The starting design is a 116-residue nanobody modelled against a DUF3806 domain-containing protein from Micromonosporaceae.

Target sequence: MSQFFDRFRRPAEPTDEETAEAMRDLAEVFRSGSKAEGVPFGWGPDEADRLDGLCDAFLATGPTAERRHSVVMSMGAFLGELLVRNGGGLWAYDTKENAAVVVLPNGLRAFPHNKVAKRLDLGPEQSISAFYRYALTRE

Starting nanobody: QVQLQESGGGLVQAGGSLRLSCVASGRGLNTNNMVWFRQAPGKERKFVAAIRGGSIEYAESVKGRFTISRDNAKNTVHLQMNSLKPEDTAVYYCHSRIEKYDVSYWGKGTQVTVSS

A model of the two together, with the target as the first chain:
Amino acid sequence: MSQFFDRFRRPAEPTDEETAEAMRDLAEVFRSGSKAEGVPFGWGPDEADRLDGLCDAFLATGPTAERRHSVVMSMGAFLGELLVRNGGGLWAYDTKENAAVVVLPNGLRAFPHNKVAKRLDLGPEQSISAFYRYALTRE
Amino acid sequence: QVQLQESGGGLVQAGGSLRLSCVASGRGLNTNNMVWFRQAPGKERKFVAAIRGGSIEYAESVKGRFTISRDNAKNTVHLQMNSLKPEDTAVYYCHSRIEKYDVSYWGKGTQVTVSS
């Protein structure tokens, strides 16, 4: 592989601002797709609680691995954006985990894409609602 | 509230020892999955040592000199650093992943400075 292609395949790590922009775009992909299927989502603090049921409905369709990956990316971005908007979080790129994360005011780093993937792989014991509520706890 | 608090850093001459502590507090945080990282000036954070369930792991650069251990009664992980070298100079951070909730937390770090 030439050095030219190597650079395009290994870009410099995204800035936090670039990460936030990409995650907002993916969150809108989720919202547009869900609206097209008759399940519109807003940005309110209780919207995350609706995602567990949506995961169950999605799995019942027998999705392909490609379709599953697309949902993990878009729903994870939507879930993280809810933490940003309702929890005062900020997107960041975590170089150790090689993942977009939401950093909350208490310093906690939340991994919404991982949570969605686990919910789809392992079922209701990996509740998205529980993740969201835990991440917003301000004890 | 989830908190990781490092302590025990300081200035020490080469060949000396320091013992770092990381106290974990808050729901879901324990000593079963704790990792030490360090960050030298101008460099990226690098792995030092970890306890992951029943396994202990060390970076090659510290193997034989550093020992990680835990005190479950106090929810504390220790890093015993012996035979310190100037290249061990860094801010040392503890880190934990809370798998149940897919979150992680970093401590604020403690400075270790090893003079030659």
């Amino acid at each position: 592989m030439s050095q030219f292609f190597d650079r395009f395949r290994r870009p410099a790590e995204p800035t936090d601002e670039e990460t936030a922009e990409a995650m907002r775009d993916l969150a809108e992909v989720f919202r547009s797709g869900s609206k097209a299927e008759g399940v519109p989502f807003g940005w309110g603090p209780d919207e995350a609680d609706r995602l567990d049921g949506l995961c169950d409905a999605f799995l019942a369709t027998g999705p392909t691995a490609e379709r599953r990956h697309s949902v993990v990316m878009s729903m994870g971005a939507f879930l993280g954006e809810l933490l940003v908007r309702n929890g005062g979080g900020l997107w960041a790129y975590d170089t150790k985990e090689n993942a977009a994360v939401v950093v909350l005011p208490n310093g906690l780093r939340a991994f919404p894409h991982n949570k969605v993937a686990k919910r789809l792989d392992l079922g209701p014991e990996q509740s998205i609602s529980a993740f969201y509520r835990y991440a917003l706890t301000r004890e | 509230q989830v908190q990781l608090q490092e302590s025990g850093g300081g200035l020490v001459q080469a060949g000396g020892s320091l013992r770092l502590s990381c106290v974990a507090s808050g729901r879901g945080l324990n000593t079963n999955n704790m990792v030490w990282f360090r960050q030298a000036p101008g460099k990226e954070r690098k792995f030092v040592a970890a306890i992951r369930g029943g396994s202990i792991e060390y970076a090659e650069s510290v193997k034989g000199r550093f020992t990680i251990s835990r005190d479950n009664a106090k929810n504390t992980v220790h890093l015993q650093m012996n035979s310190l070298k100037p290249e061990d100079t860094a801010v040392y951070y503890c880190h934990s992943r809370i798998e149940k909730y897919d979150v992680s937390y970093w401590g604020k770090g403690t400075q270790v400075t090893v003079s030659s």

Both chains are numbered sequentially, with no antibody numbering scheme. Every structure and binding effect described here is computed, not measured.

The nanobody engages the target mostly through CDR3. Its Asp102 and Ser104 pair backbone to backbone with the target's Phe111 and Arg109, along the edge of a short strand. Its Glu99 and Asp102 form salt bridges to the target helix carrying Lys115 and Lys118. Binder Ile98, Tyr101 and Val103, along with Arg27 of CDR1, gather around Tyr134 on another target helix. Each variant mutates the working design, the best nanobody so far.

The first variant changes Arg97 to Ile and Ser104 to Ile. Arg97 forms a salt bridge with the target's Glu97 and rests on its Phe111, while Ser104 pairs with the strand at Arg109. Predicted binding is weaker. The variant has no reliable placement on the target, so its contacts cannot be read and neither mutation can be singled out.

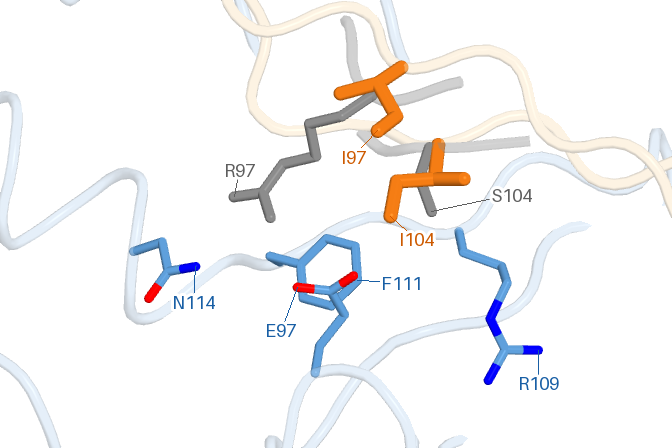
Arg97 to Ile and Ser104 to Ile near target Glu97, Arg109 and Phe111, with old side chains gray, new ones orange and target residues blue. The close-ups each come from a single predicted structure, whose polar contacts are dashed; some don't hold up in repeat predictions, and the text doesn't count them.

Glu99 to Asp comes paired with Ser104 to Val. Glu99 holds the target's Lys118 by a salt bridge and a backbone hydrogen bond, and Ser104 lies along the target strand. The result is a large predicted loss, again without a dependable pose. Asp keeps the charge with less reach, and Val adds branching beside the paired backbone; either could contribute.

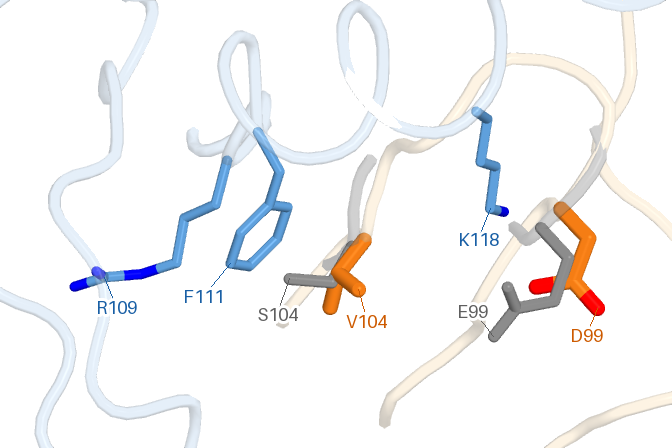
Glu99 to Asp and Ser104 to Val, with target Arg109, Phe111 and Lys118.

Another variant takes Arg97 to Tyr and Tyr101 to Asn, replacing the partner of target Glu97 and Phe111 and a ring that lies against target Tyr134. The pair is expected to hurt. How it would sit is uncertain, though a small polar Asn is plausibly a poor substitute for an aromatic packing surface.

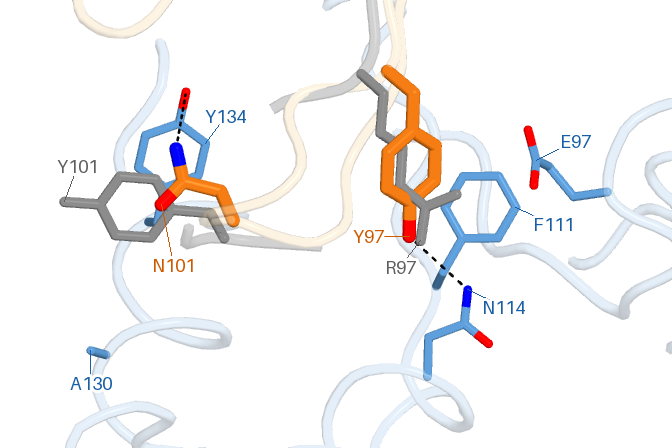
Arg97 to Tyr and Tyr101 to Asn, with target Glu97, Phe111 and Tyr134.

Ser104 to Trp and Tyr105 to Trp alter neighbors at the end of CDR3. Ser104 pairs with target Arg109, and Tyr105 covers target Gly107 and Leu108 while hydrogen bonding to the backbone of Asn106. Predicted binding is much weaker. No trustworthy complex emerges; two adjacent indoles may be too bulky for a stretch running so close to the strand.

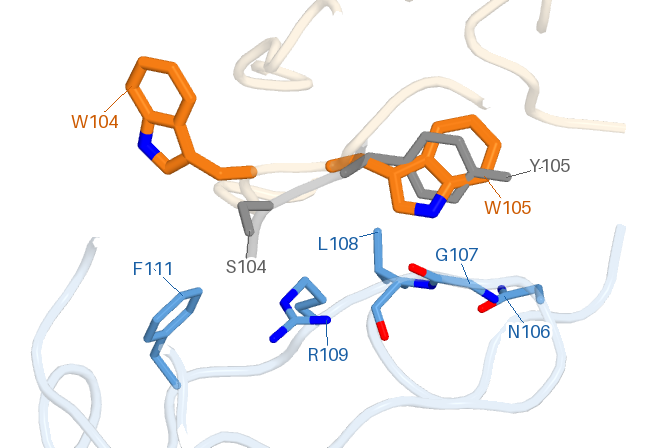
Ser104 to Trp and Tyr105 to Trp, laid onto the earlier design's pose beside target Asn106, Leu108 and Arg109.

Next come Lys100 to Tyr and Val103 to Met. Lys100 has only a backbone hydrogen bond to the target's Lys115, and Val103 touches the target's Leu108, Ala110 and Tyr134. Together they give a large predicted gain, and this becomes the working design. Tyr100 keeps the backbone bond, adds a hydrogen bond to the backbone of target Glu125 and leans on Gln126. Met103 retains the valine's contacts and also reaches target Arg109, Phe131 and Ala135, suggesting that its longer, flexible chain better fills the hydrophobic space between strand and helix. Binder Tyr101 picks up target Ala130, while Asp102 loses Phe131. This variant cannot divide the credit between the two mutations.

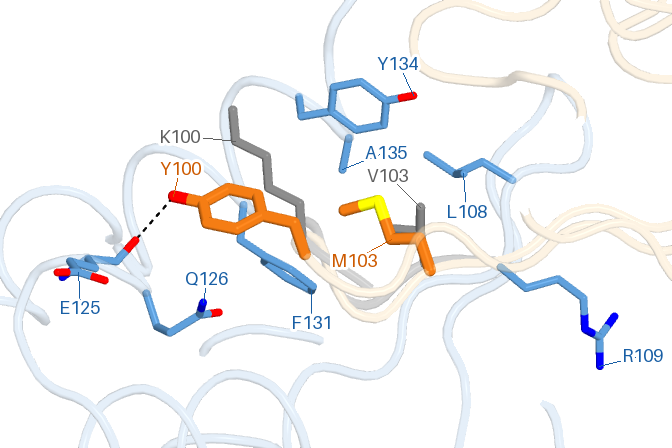
Lys100 to Tyr and Val103 to Met, with target Leu108, Glu125, Gln126, Phe131 and Tyr134.

On this background, Arg97 to Pro is combined with Tyr101 to His. Arg97 still bridges to target Glu97, and Tyr101 now sits against target Ala130, Phe131 and Tyr134. A large predicted loss follows, with no credible pose. Proline may distort the base of the loop, and histidine offers a smaller, more polar ring to a largely nonpolar patch.

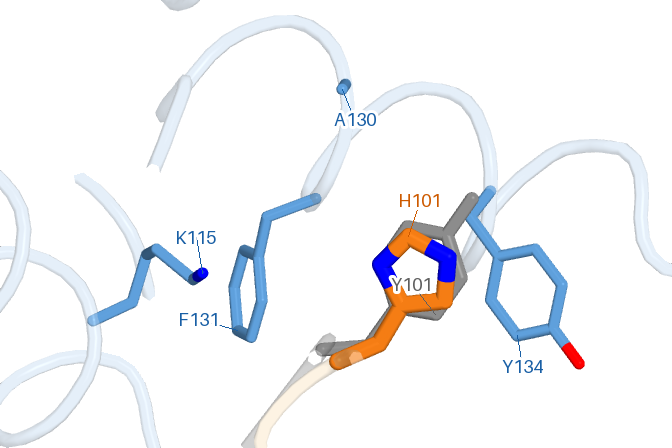
Tyr101 to His, with target Ala130, Phe131 and Tyr134.

Ser104 to Pro stands alone, at the residue whose backbone pairs with the target's Arg109. It is expected to hurt badly. The model cannot place this variant with confidence, but the chemistry suggests a cause: proline has no amide hydrogen to donate and restricts the backbone, both awkward for strand pairing.

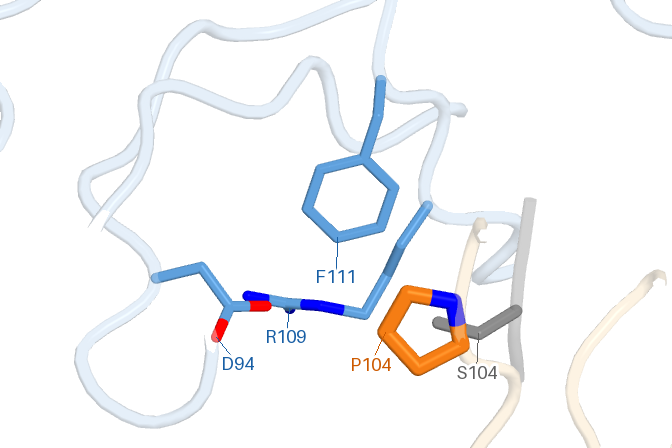
Ser104 to Pro, laid onto the earlier design's pose near target Arg109 and Phe111.

Met103 to Val is tried with Ser104 to Tyr. Met103 spans the space between the target's strand and its Phe131, Tyr134 and Ala135, next to the backbone pairing of Ser104. Predicted binding is far weaker, and the pose is unresolved. Valine presumably gives up the extra packing, but the starting design sits on the target with valine there, which casts suspicion on Tyr104 too.

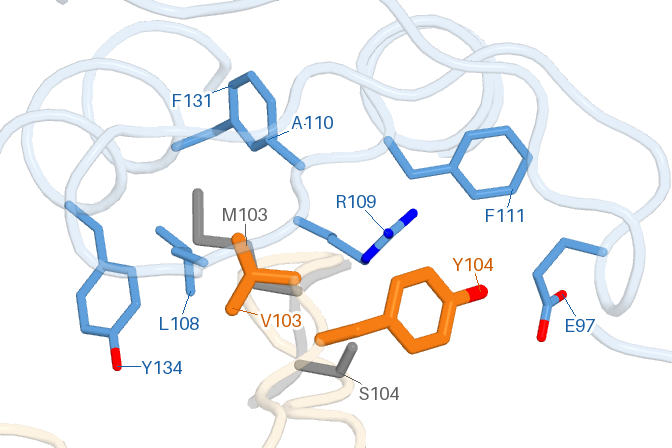
Met103 to Val and Ser104 to Tyr, with target Leu108, Arg109, Phe131 and Tyr134.

Ile98 to Asp and Tyr101 to Phe change two residues that both touch the target's Tyr134, with Tyr101 also covering Ala130 and Phe131. The predicted loss is large. Asp98 only grazes Tyr134, and Phe101 keeps Tyr134 alone of the three. Elsewhere, binder Asp102 regains target Phe131 and Arg27 loses a contact with target Thr137. Thinner hydrophobic packing on this helix is the likely cause, although the effect of removing the hydroxyl is not isolated.

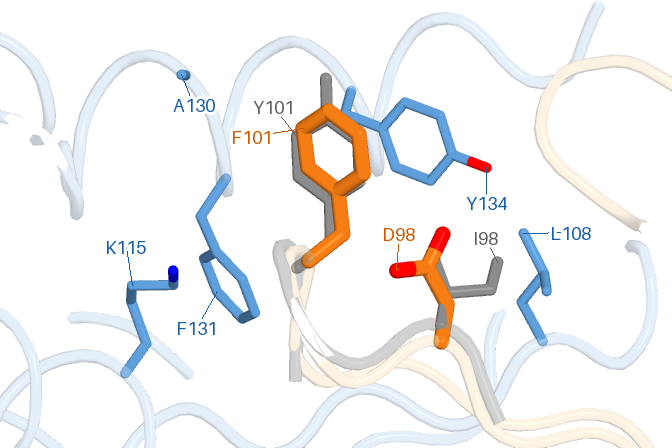
Ile98 to Asp and Tyr101 to Phe, with target Ala130, Phe131 and Tyr134.

Tyr101 to Gly, by itself, removes the side chain lying on target Ala130, Phe131 and Tyr134. Predicted binding is much weaker, and no convincing pose remains. The tyrosine therefore matters in its own right, probably as a packing surface and perhaps also in holding the loop's shape.

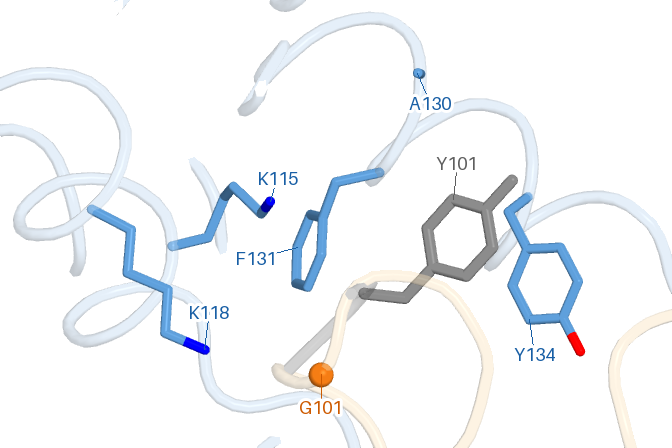
Tyr101 to Gly, with target Ala130, Phe131 and Tyr134.

Ile98 to Ala trims another neighbor of the target's Tyr134, with no accompanying mutation. This is expected to hurt a great deal. Ala98 hardly reaches the ring, and the same shifts at binder Asp102 and Arg27 appear as with Asp98. Since alanine adds no charge, the common problem seems to be the missing hydrophobic bulk.

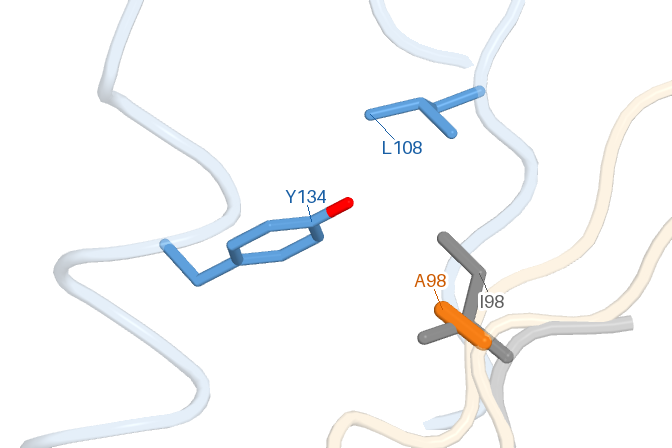
Ile98 to Ala, with target Leu108 and Tyr134.

Asp102 to Glu is paired with Tyr105 to Val. Asp102 bonds to the backbone of target Phe111, packs by Asn114 and forms salt bridges with Lys115 and Lys118; Tyr105 lies over target Gly107 and Leu108. Predicted binding is stronger, and both mutations enter the working design. Glu102 keeps the backbone bond, the packing and the Lys118 bridge, but not the bridge to Lys115. Val105 makes only glancing contact, and binder Arg27 stops packing on target Tyr134. These sparser contacts do not explain the gain, and neither mutation can claim it alone.

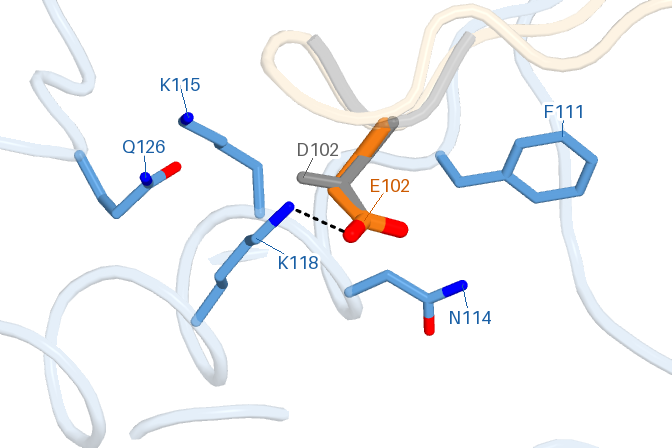
Asp102 to Glu, with target Phe111, Asn114, Lys115 and Lys118.

Gly28 to Ile, in CDR1, accompanies Tyr101 to Leu. Gly28 scarcely meets the target's Tyr134, whereas Tyr101 contacts it along with Ala130 and Phe131. The outcome is a large predicted loss. Ile28 packs on target Leu108 and Tyr134, and binder Glu102 gains a hydrogen bond to target Asn114, but Leu101 retains only Tyr134. The binder also loses the contacts of Arg27 and Ile98 with target Tyr134 and the bond from Tyr100 to target Glu125. Crowding by Ile28, the missing ring or both may unsettle the loops.

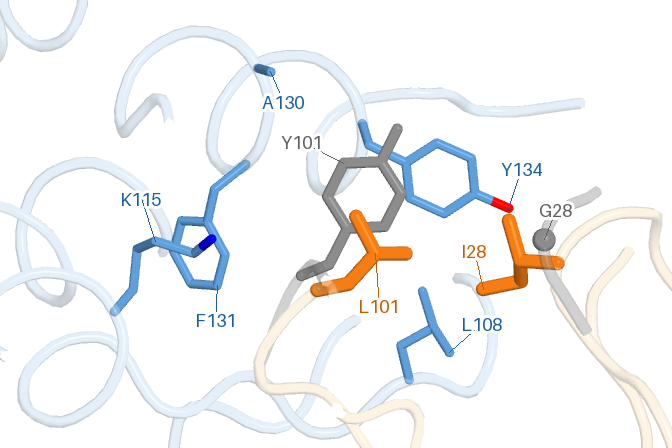
Gly28 to Ile and Tyr101 to Leu, with target Leu108, Ala130, Phe131 and Tyr134.

Arg97 to Tyr returns as a single mutation. In the current working design, Arg97 only brushes the target's Glu97 and Asn114. The change is expected to help and is carried forward. Tyr97 packs on target Phe111 and hydrogen bonds to Asn114, and binder His95 gains contact with target Lys96. A ring tipped with a hydroxyl seems well suited to this mix of aromatic and polar neighbors. Its earlier predicted loss may reflect the accompanying Asn101, though the background also differs.

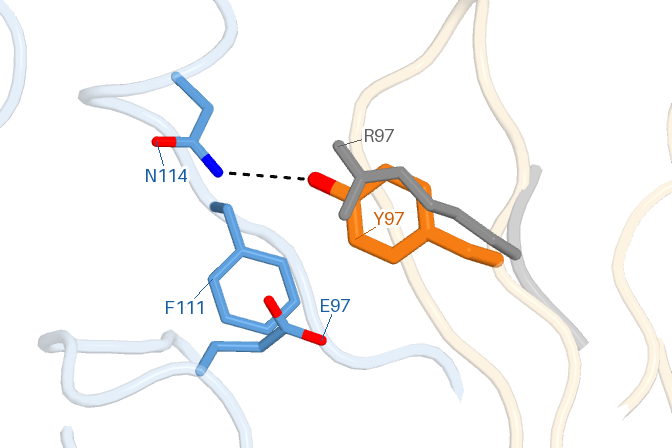
Arg97 to Tyr, with target Glu97, Phe111 and Asn114.

Glu99 to Asp is now combined with Glu102 to Ser. Glu99 has just its backbone hydrogen bond to the target's Lys118, while Glu102 supplies the salt bridge to that lysine. Predicted binding is weaker. Asp99 forms its own bridge to Lys118, and Ser102 keeps the backbone pairing with target Phe111 but no longer touches Lys118. Binder Tyr101 loses target Phe131, and Gln1 picks up target Glu139. A bridge from position 99 apparently does not make up for what is lost.

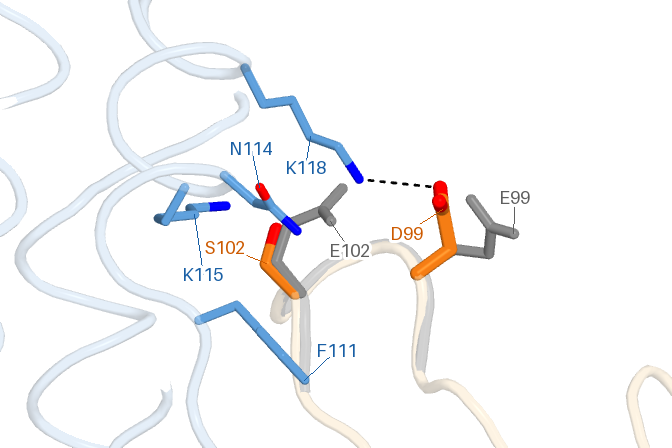
Glu99 to Asp and Glu102 to Ser, with target Phe111, Asn114, Lys115 and Lys118.

Glu99 to Ser and Glu102 to Gln neutralize both acids facing the target's Lys118. This brings a predicted loss. Ser99 adds a hydrogen bond to Lys118, and Gln102 preserves the glutamate's packing and backbone pairing, but the salt bridge is gone. With so much else retained, negative charge near the target's lysines is the likely missing ingredient.

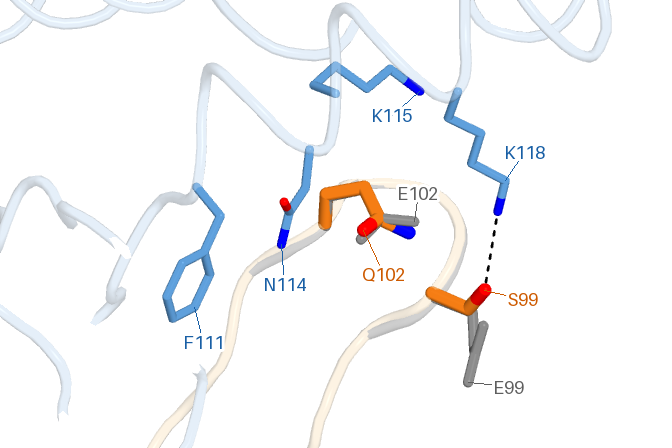
Glu99 to Ser and Glu102 to Gln, with target Phe111, Asn114, Lys115 and Lys118.

Arg27 to Asn comes with Tyr100 to Trp. Arg27 makes a backbone hydrogen bond to target Tyr134, and Tyr100 engages target Lys115, Glu125 and Gln126. The combination is expected to hurt. Asn27 keeps its bond, and Trp100 holds Lys115 and Gln126 and adds Ala130, but loses the bond to Glu125. Binder Gln1 and Tyr97 gain contacts with target Glu139 and Glu97, respectively, while Ile98 leaves target Tyr134 and Tyr101 leaves Ala130 and Phe131. The larger ring may displace its neighbors, although Asn27 could share responsibility.

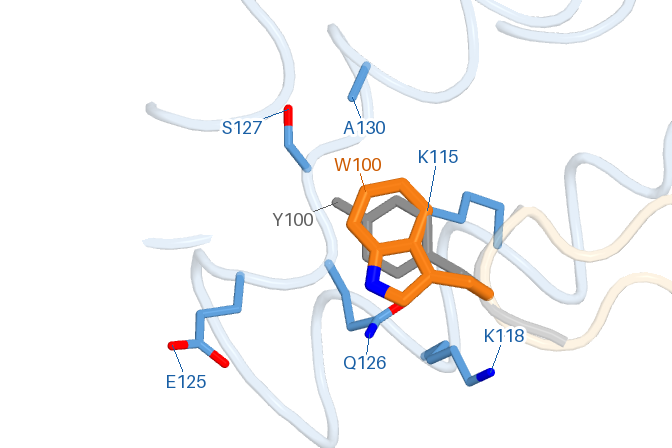
Tyr100 to Trp, with target Lys115, Glu125, Gln126 and Ala130.

Tyr100 to Lys restores the starting residue in place of the ring that reaches target Glu125 and Gln126. Predicted binding is weaker. Lys100 keeps only the backbone bond to target Lys115, and binder Tyr101 loses target Phe131. Tyr100 thus contributes on its own, probably through its hydroxyl and ring packing, and perhaps by avoiding a positive charge near the target's lysines.

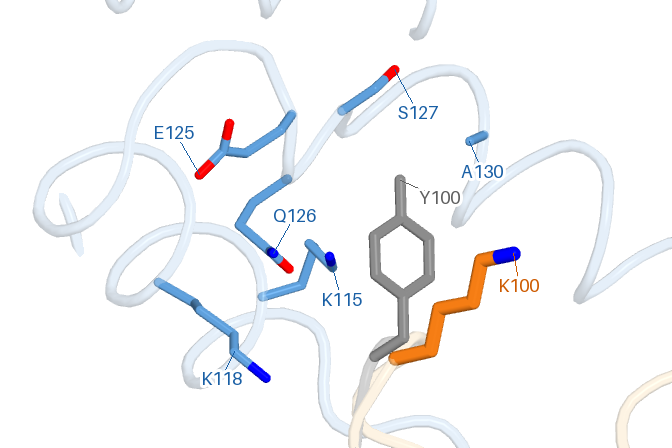
Tyr100 to Lys, with target Lys115, Lys118, Glu125 and Gln126.

The best design overall carries Arg97 to Tyr, Lys100 to Tyr, Asp102 to Glu, Val103 to Met and Tyr105 to Val. Its predicted binding is much stronger than that of the starting design, and its interface is modelled with confidence.

Final nanobody: QVQLQESGGGLVQAGGSLRLSCVASGRGLNTNNMVWFRQAPGKERKFVAAIRGGSIEYAESVKGRFTISRDNAKNTVHLQMNSLKPEDTAVYYCHSYIEYYEMSVWGKGTQVTVSS

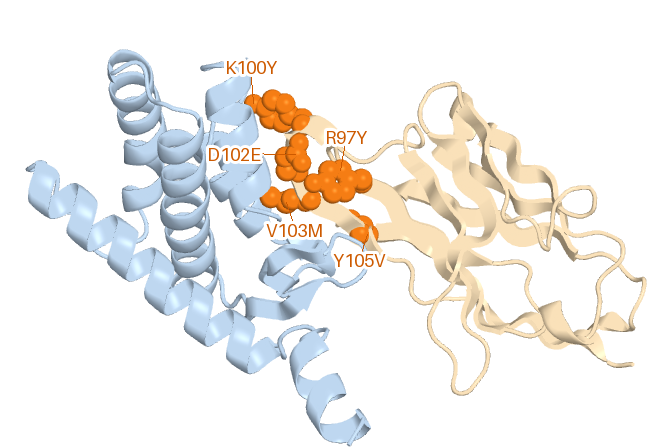
The whole final complex, with the target pale blue, the binder pale orange and side chains that differ from the start as orange spheres.

The predictions favor a CDR3 that pairs with the target strand through the backbones of positions 102 and 104 and packs closely around target Tyr134. That packing calls for hydrophobic bulk at 98, as in Ile, and for Tyr at 101, with the long Met103 reaching between strand and helix. Tyrosines at 97 and 100 each add ring packing and a hydrogen bond, the first at target Phe111 and Asn114, the second at Gln126 and Glu125. An acid at 102 appears to suit target Lys118, while position 105 can do without a large ring. Met103, Glu102 and Val105 are supported only as members of pairs.

The predictions argue against shrinking Ile98, replacing Tyr101, returning Lys to 100 or neutralizing both acids by Lys118. They also favor keeping the small Ser104: every variant with a branched, aromatic or proline residue there lacks a reliable pose, though only proline is tested alone.